# Mutating a nanobody against a DUF2188 domain protein

The surface this nanobody covered on its target, a DUF2188 domain-containing protein from Alphaproteobacteria, centred on a helix face with hydrophobic side chains set between charged ones. Strand and loop residues flanked it, including a tyrosine-proline pair.

Target sequence: MDGSPTKSRYYVVYDDGAWMIQCDGENSEPYMYRNDAFRDAVALAHLDGRNGRLADVIVQSEDDLFRPGWDSTRDSYPPPLVPEH

Starting nanobody: QVQLVESGGGLVQAGGSLRLSCAASGRTSSIKAMGWFRQAPGKEREIVGAISLRDGSTYYADSVRGRVTISRDYAQNTVYLQMNSLKPEDTAVYYCAALRQVLGRILIDANMADYWGQGTQVTVSS

Predicted structure:
């Protein structure tokens, strides 16, 4: 049995013509732009970090690969730069 | 476009109460949550509390917990901040803000506000 602490992981994904944030099997409302979804996902992860929970944001790139975008244990808030594709 | 107008600020003695109002106008149907922030001279703007217009859930900052209540008009055009047991450290300009709600969470960071009111001064004398 895995007793590791739960980490909140927010995925910024492109699906069915829109960007959205996915976490724990739930989807946000759609976003037109990835950067807007990313900004909101980072805000959610930051709130989790303030509450003592590990959290990060994983972002889907134009090549469909998922890459780390933000992590509550090592990245500052707000992020110093707005991510671009 | 959304406009937010705060009212109800003023001078009050320590231990007293005030009720602030925030009237929203324009395309208000897109507003999912509303919050109150405050800024004392030389300080950064900080969250006081927020309410979801979608489900009625509330958030209160620790510095004011138990002393403030956020409520709304049923028609969702006006949000109120009732402040009790006021202290001199509550002295600040109070701002109403339209906030996003994502995955059931109100985004309470000032950087995430969509619209701001002009602010109303609250001064608590000792």
């Amino acid at each position: 049995m895995d007793g590791s602490p739960t980490k909140s992981r927010y995925y910024v994904v492109y699906d069915d013509g829109a960007w959205m944030i996915q976490c724990d099997g739930e989807n946000s409302e759609p976003y037109m732009y990835r950067n807007d979804a990313f900004r909101d996902a980072v805000a959610l992860a930051h709130l989790d970090g303030r509450n003592g929970r590990l959290a990060d944001v994983i972002v889907q790139s134009e090549d469909d690969l998922f890459r780390p975008g933000w992590d509550s244990t090592r990245d500052s808030y707000p992020p110093p730069l707005v991510p671009e594709h | 476009q959304v406009q937010l107008v705060e009212s109800g600020g003023g001078l009050v003695q320590a231990g007293g109460s005030l009720r602030l109002s925030c009237a929203a106008s324009g395309r208000t149907s897109s507003i999912k949550a509303m919050g109150w922030f405050r800024q004392a001279p030389g300080k950064e703007r900080e969250i006081v509390g927020a309410i979801s217009l979608r489900d009625g859930s509330t958030y209160y900052a620790d510095s004011v917990r138990g002393r403030v209540t956020i409520s709304r008009d049923y028609a969702q055009n006006t949000v109120y901040l009732q402040m009790n047991s006021l202290k001199p450290e509550d002295t600040a300009v109070y701002y109403c803000a339209a906030l996003r709600q994502v995955l059931g969470r109100i985004l309470i960071d000032a950087n995430m506000a969509d619209y701001w009111g002009q602010g109303t001064q609250v001064t608590v004398s000792s």

Nothing was measured in a lab: the structures were computed, and each mutation's effect was judged from the modelled interface. Numbering is sequential along each chain and follows no antibody scheme.

At the start, the binder's CDR3 did most of the work, laying Val102, Leu107, Ile108 and Met112 along the helix, while Arg100 and Arg105 formed salt bridges with target Asp40 and Asp48. Each mutant was built on and compared with the best design so far, called the template.

1. N111Y was predicted to boost binding. Binder Asn111 had only grazed target Pro78, whereas the tyrosine rested against both Tyr77 and Pro78. Aromatic rings pair well with proline and with each other, which probably explains the gain. This mutant became the template.

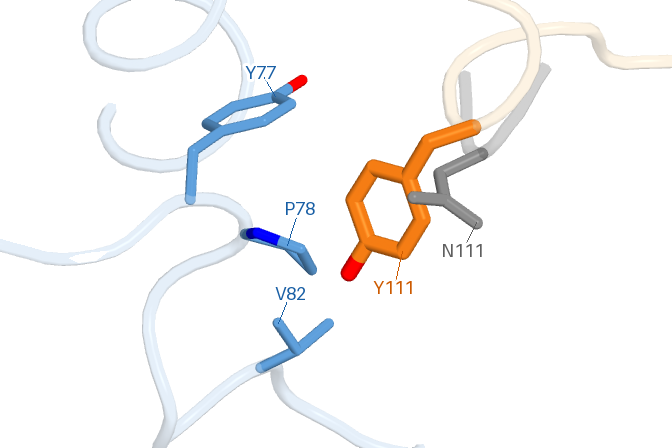
N111Y near target Tyr77, Pro78 and Val82, with the old side chain gray, the new one orange and target residues blue. In every panel, a dashed line is a polar contact in that particular model; the text goes by what most predictions agree on, which may be fewer bonds.

2. L103T+D109I was predicted to diminish binding sharply. Binder Leu103 had nestled among target Tyr10, Ile21 and the Glu26 to Ser28 loop, and binder Asp109 had hydrogen-bonded to target Tyr77. The mutant could not be placed reliably. Threonine offers less hydrophobic surface and isoleucine's side chain cannot hydrogen-bond, so either could be responsible.

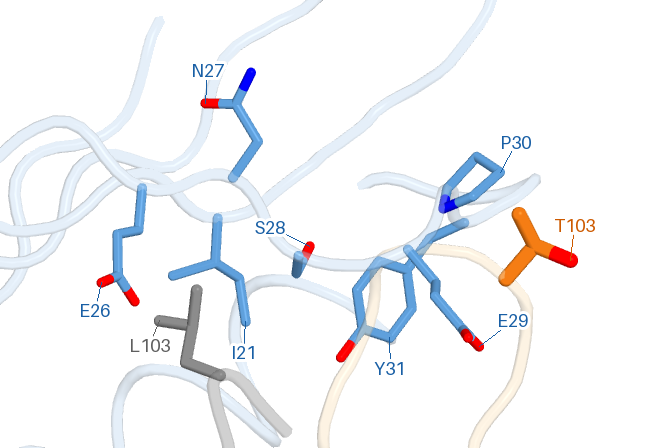
L103T overlaid on the template's pose, beside target Ile21 and Glu26 to Tyr31.

3. With L107K, predicted binding diminished greatly. Binder Leu107 had covered target Asp40, Ala43 and Leu44 in the middle of the helix face, and no dependable complex emerged with lysine. Burying a charge there probably cost more than the nearby aspartate could repay.

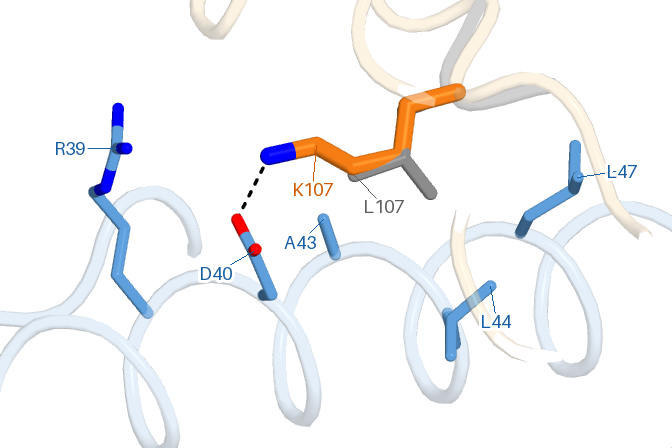
L107K with target Arg39, Asp40, Ala43, Leu44 and Leu47.

4. R100K+L107H also greatly diminished predicted binding. The binder's placement became uncertain, so the reasons are inferred from the old contacts. Lysine kept Arg100's charge but may have paired less well with target Asp40, while histidine put a polar ring where Leu107 had met hydrophobic helix residues.

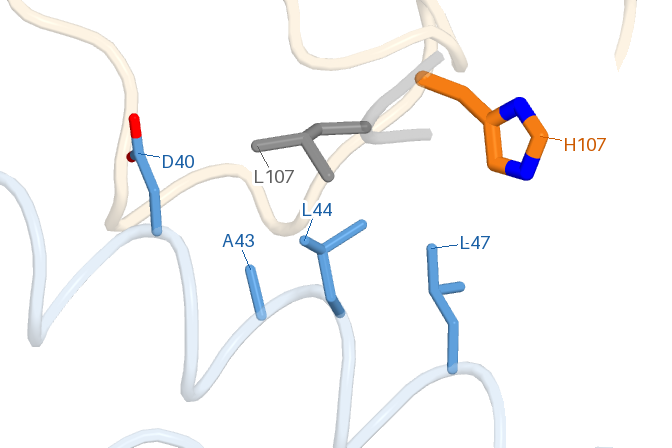
L107H with target Asp40, Ala43, Leu44 and Leu47.

5. For R100F+D109I, the prediction was severely diminished binding. The new side chains could form neither the salt bridge to target Asp40 nor the hydrogen bond to Tyr77, and no convincing arrangement replaced the old one. Binder Arg100 had been close to the like-charged target Arg39, but any relief from that repulsion was apparently insufficient.

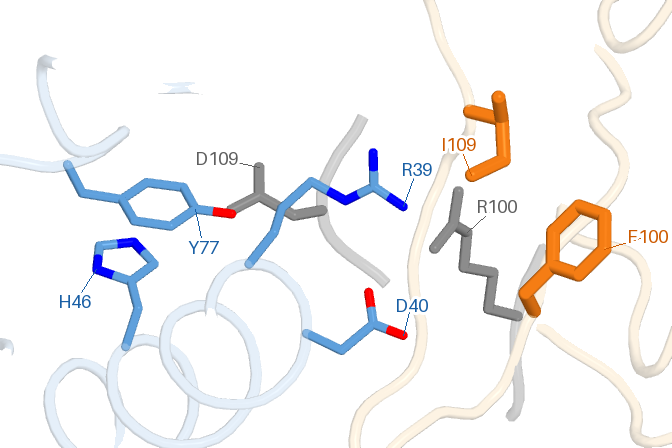
R100F+D109I superimposed on the template's pose, with target Arg39, Asp40, His46 and Tyr77.

6. L103I+I108V was predicted to diminish binding steeply, conservative as both mutations were. Isoleucine branches nearer the backbone than Leu103, possibly fitting poorly by target Tyr10 and Ile21, and valine shortens the side chain that had reached target Leu47. Without a trustworthy complex, neither explanation could be confirmed.

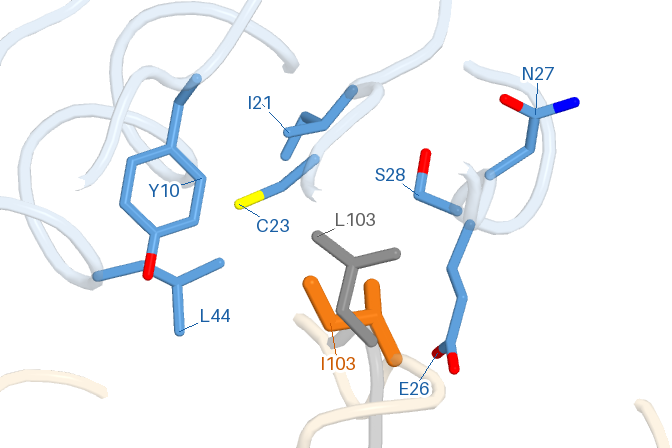
L103I among target Tyr10, Ile21, Glu26 to Ser28 and Leu44.

7. R54Q+R100D strongly diminished predicted binding, leaving no settled binding mode. Binder Arg54, in CDR2, had paired with target Glu29 in the starting design, and glutamine removed its charge. Aspartate at binder position 100 would face target Asp40, plausibly turning attraction into repulsion.

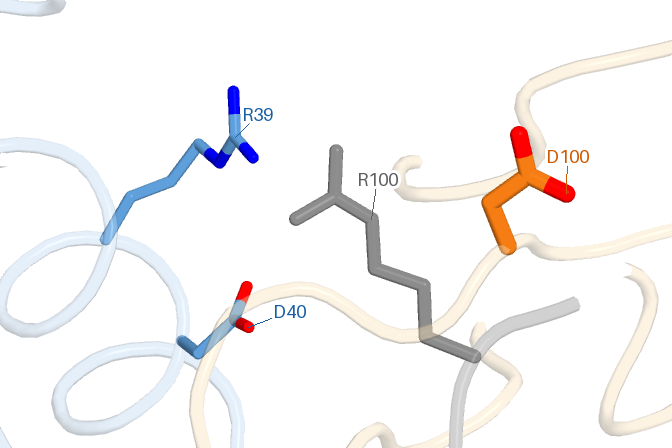
R100D laid onto the template's pose, beside target Arg39 and Asp40.

8. V102Q was predicted to diminish binding by a wide margin. Binder Val102 had sat against target Asp40 and Leu44, and the mutant's contacts could not be established. A longer, polar side chain probably suited this snug spot poorly.

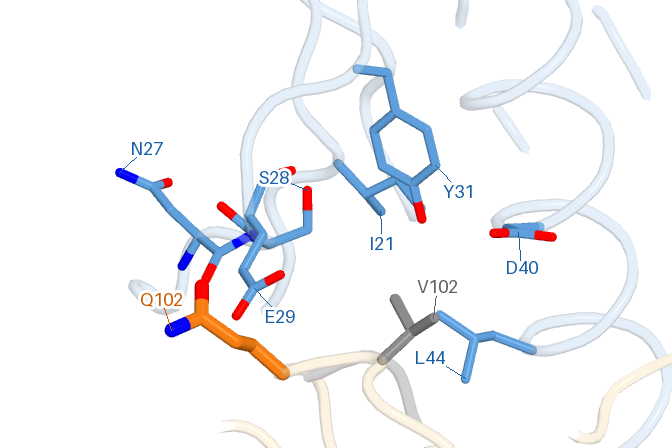
V102Q with target Ile21, Tyr31, Asp40 and Leu44.

9. S30R left predicted binding essentially unchanged. Neither serine nor arginine at this CDR1 position touched the target consistently. A salt bridge between binder Lys32 and target Glu29, also seen at the start, reappeared without evident benefit, and the template stayed as it was.

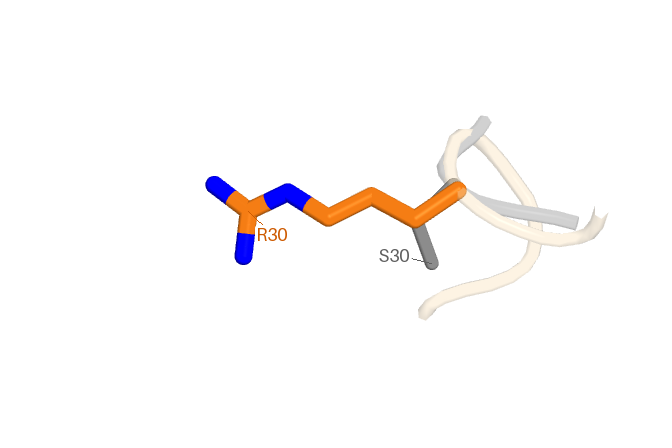
S30R, with no target residue near enough to draw.

10. Binding was predicted to diminish drastically with D109Q. Binder Asp109 had both leaned on target Tyr77 and hydrogen-bonded to it, and glutamine gave no reliable complex. Since glutamine can hydrogen-bond too, aspartate's shorter reach or negative charge seemed to matter.

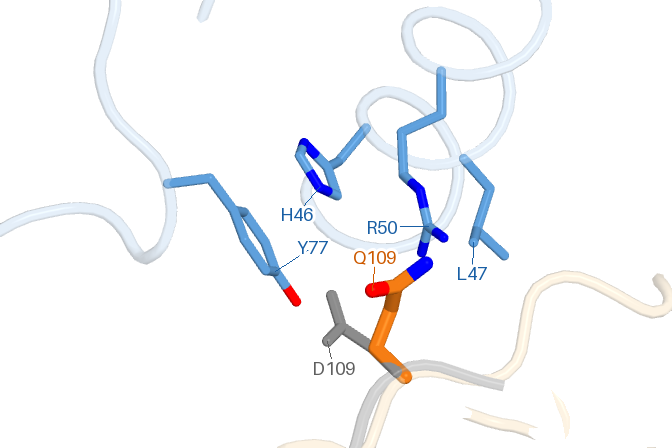
D109Q overlaid on the template's pose, near target His46, Leu47, Arg50 and Tyr77.

11. D109L+M112K heavily diminished predicted binding, and the binder's position was left unresolved. Leucine could not keep Asp109's hydrogen bond to target Tyr77. Binder Met112 had lain against target Arg39, Asp40 and Ala43, where lysine may have been repelled by the arginine.

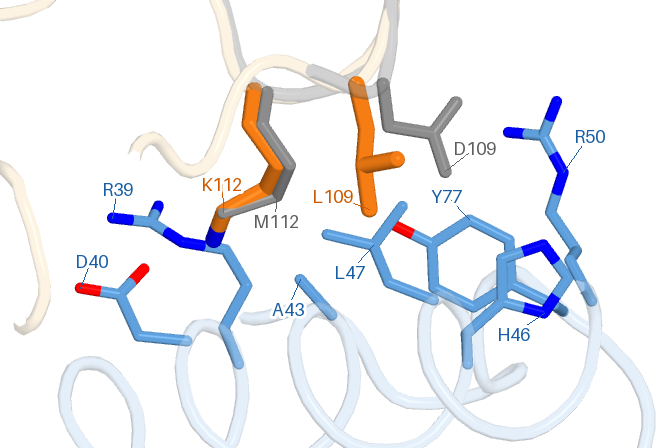
D109L+M112K placed on the template's pose, with target Arg39, Asp40, Ala43 and Tyr77.

12. V102E was predicted to diminish binding severely. No credible complex was obtained, but glutamate would bring a negative charge to where valine had touched target Asp40 and Leu44. Neutral glutamine had also fared badly, so length or polarity was probably a problem even without the charge.

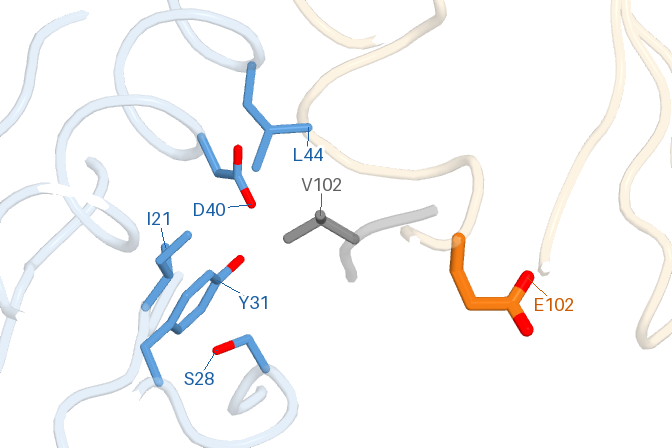
V102E superimposed on the template's pose, with target Ile21, Tyr31, Asp40 and Leu44.

13. With I108L+M112F, predicted binding was greatly diminished. Binder Ile108 had met target Leu47, and Met112 the helix around Arg39 and Ala43. Both positions stayed hydrophobic, yet the mutant found no clear placement. Altered branching or the rigid ring's bulk may have spoiled the fit.

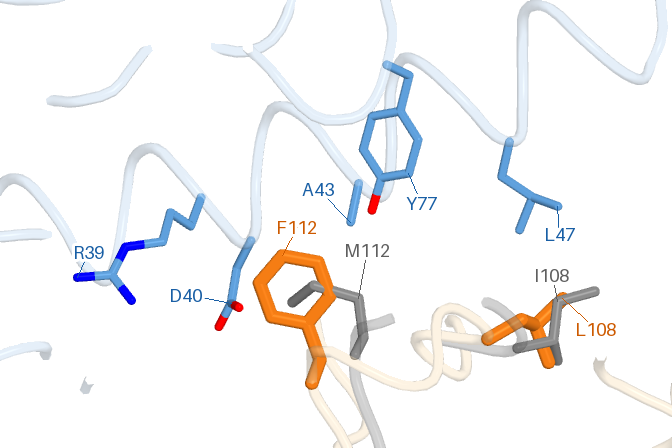
I108L+M112F with target Arg39, Asp40, Ala43, Leu47 and Tyr77.

14. S30R+M112S was predicted to boost binding. Binder Ser112 gave up methionine's helix contacts and hydrogen-bonded to target Tyr77, while binder Leu103 gained contact with target Leu44. Arg30 still made no lasting contact and had been neutral alone, so M112S was the likely cause. Both mutations joined N111Y in the template.

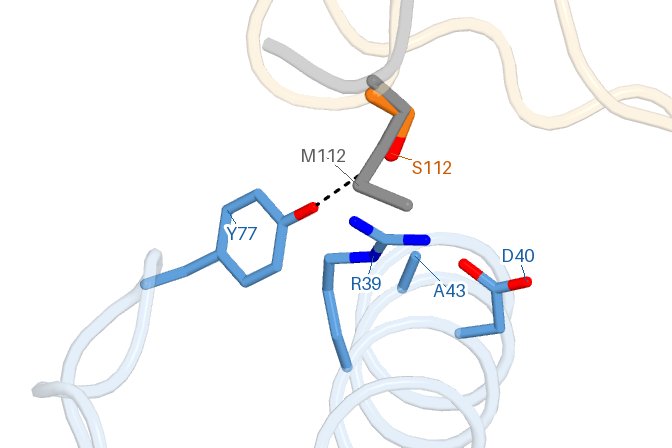
M112S with target Arg39, Asp40, Ala43 and Tyr77.

15. V102I diminished predicted binding. Isoleucine kept valine's contacts with target Asp40 and Leu44, but neighbouring binder Leu103 lost touch with Leu44. The extra methyl group may have crowded the site, consistent with the losses from the other larger side chains tried here.

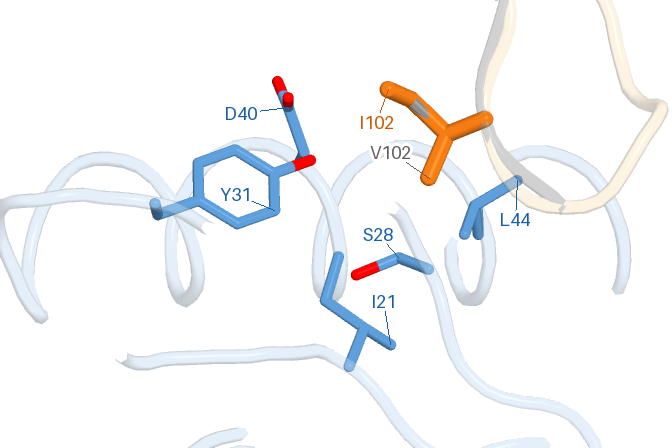
V102I with target Ile21, Ser28, Tyr31, Asp40 and Leu44.

16. V102I+L103F was likewise predicted to diminish binding. Binder Ile102 again met target Asp40 and Leu44. Phe103 kept leucine's contacts with the target loop and Leu44, but traded Tyr10 for Ile21 and Cys23. V102I was already unfavourable alone, so phenylalanine's own effect was unclear, beyond failing to rescue it.

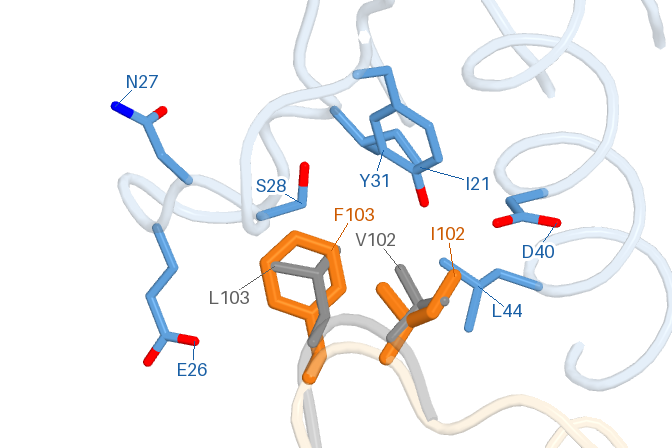
V102I+L103F with target Ile21, Glu26 to Ser28, Asp40 and Leu44.

The best design was mutant 14, carrying S30R+N111Y+M112S. Its interface was modelled with confidence, and it was predicted to bind far better than the starting nanobody.

Final sequence: QVQLVESGGGLVQAGGSLRLSCAASGRTSRIKAMGWFRQAPGKEREIVGAISLRDGSTYYADSVRGRVTISRDYAQNTVYLQMNSLKPEDTAVYYCAALRQVLGRILIDAYSADYWGQGTQVTVSS

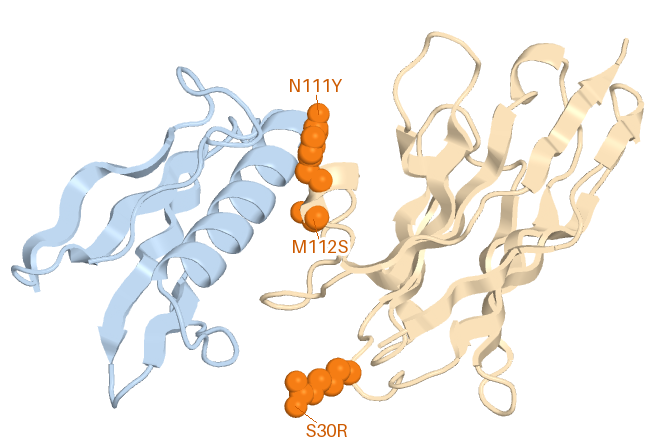
The final complex, with the target pale blue, the binder pale orange and the side chains of S30R+N111Y+M112S as orange spheres.

For this target, the predictions favoured a CDR3 with closely fitted aliphatic side chains: Val102, Leu107 and Ile108 on the helix, and Leu103 between target Tyr10, Leu44 and the Glu26 to Ser28 loop. Around them, binder Arg100 and Arg105 paired with target Asp40 and Asp48, though Arg105 was never varied and positions 100, 103 and 108 changed only in double mutants. The gains appeared at target Tyr77 and Pro78, where the models preferred an aromatic ring at binder position 111, a small hydrogen-bonding residue at 112 and the original aspartate at 109. They argued against enlarging Val102, putting a positive charge at 107 or replacing Asp109, and against assuming that one hydrophobic side chain can stand in for another.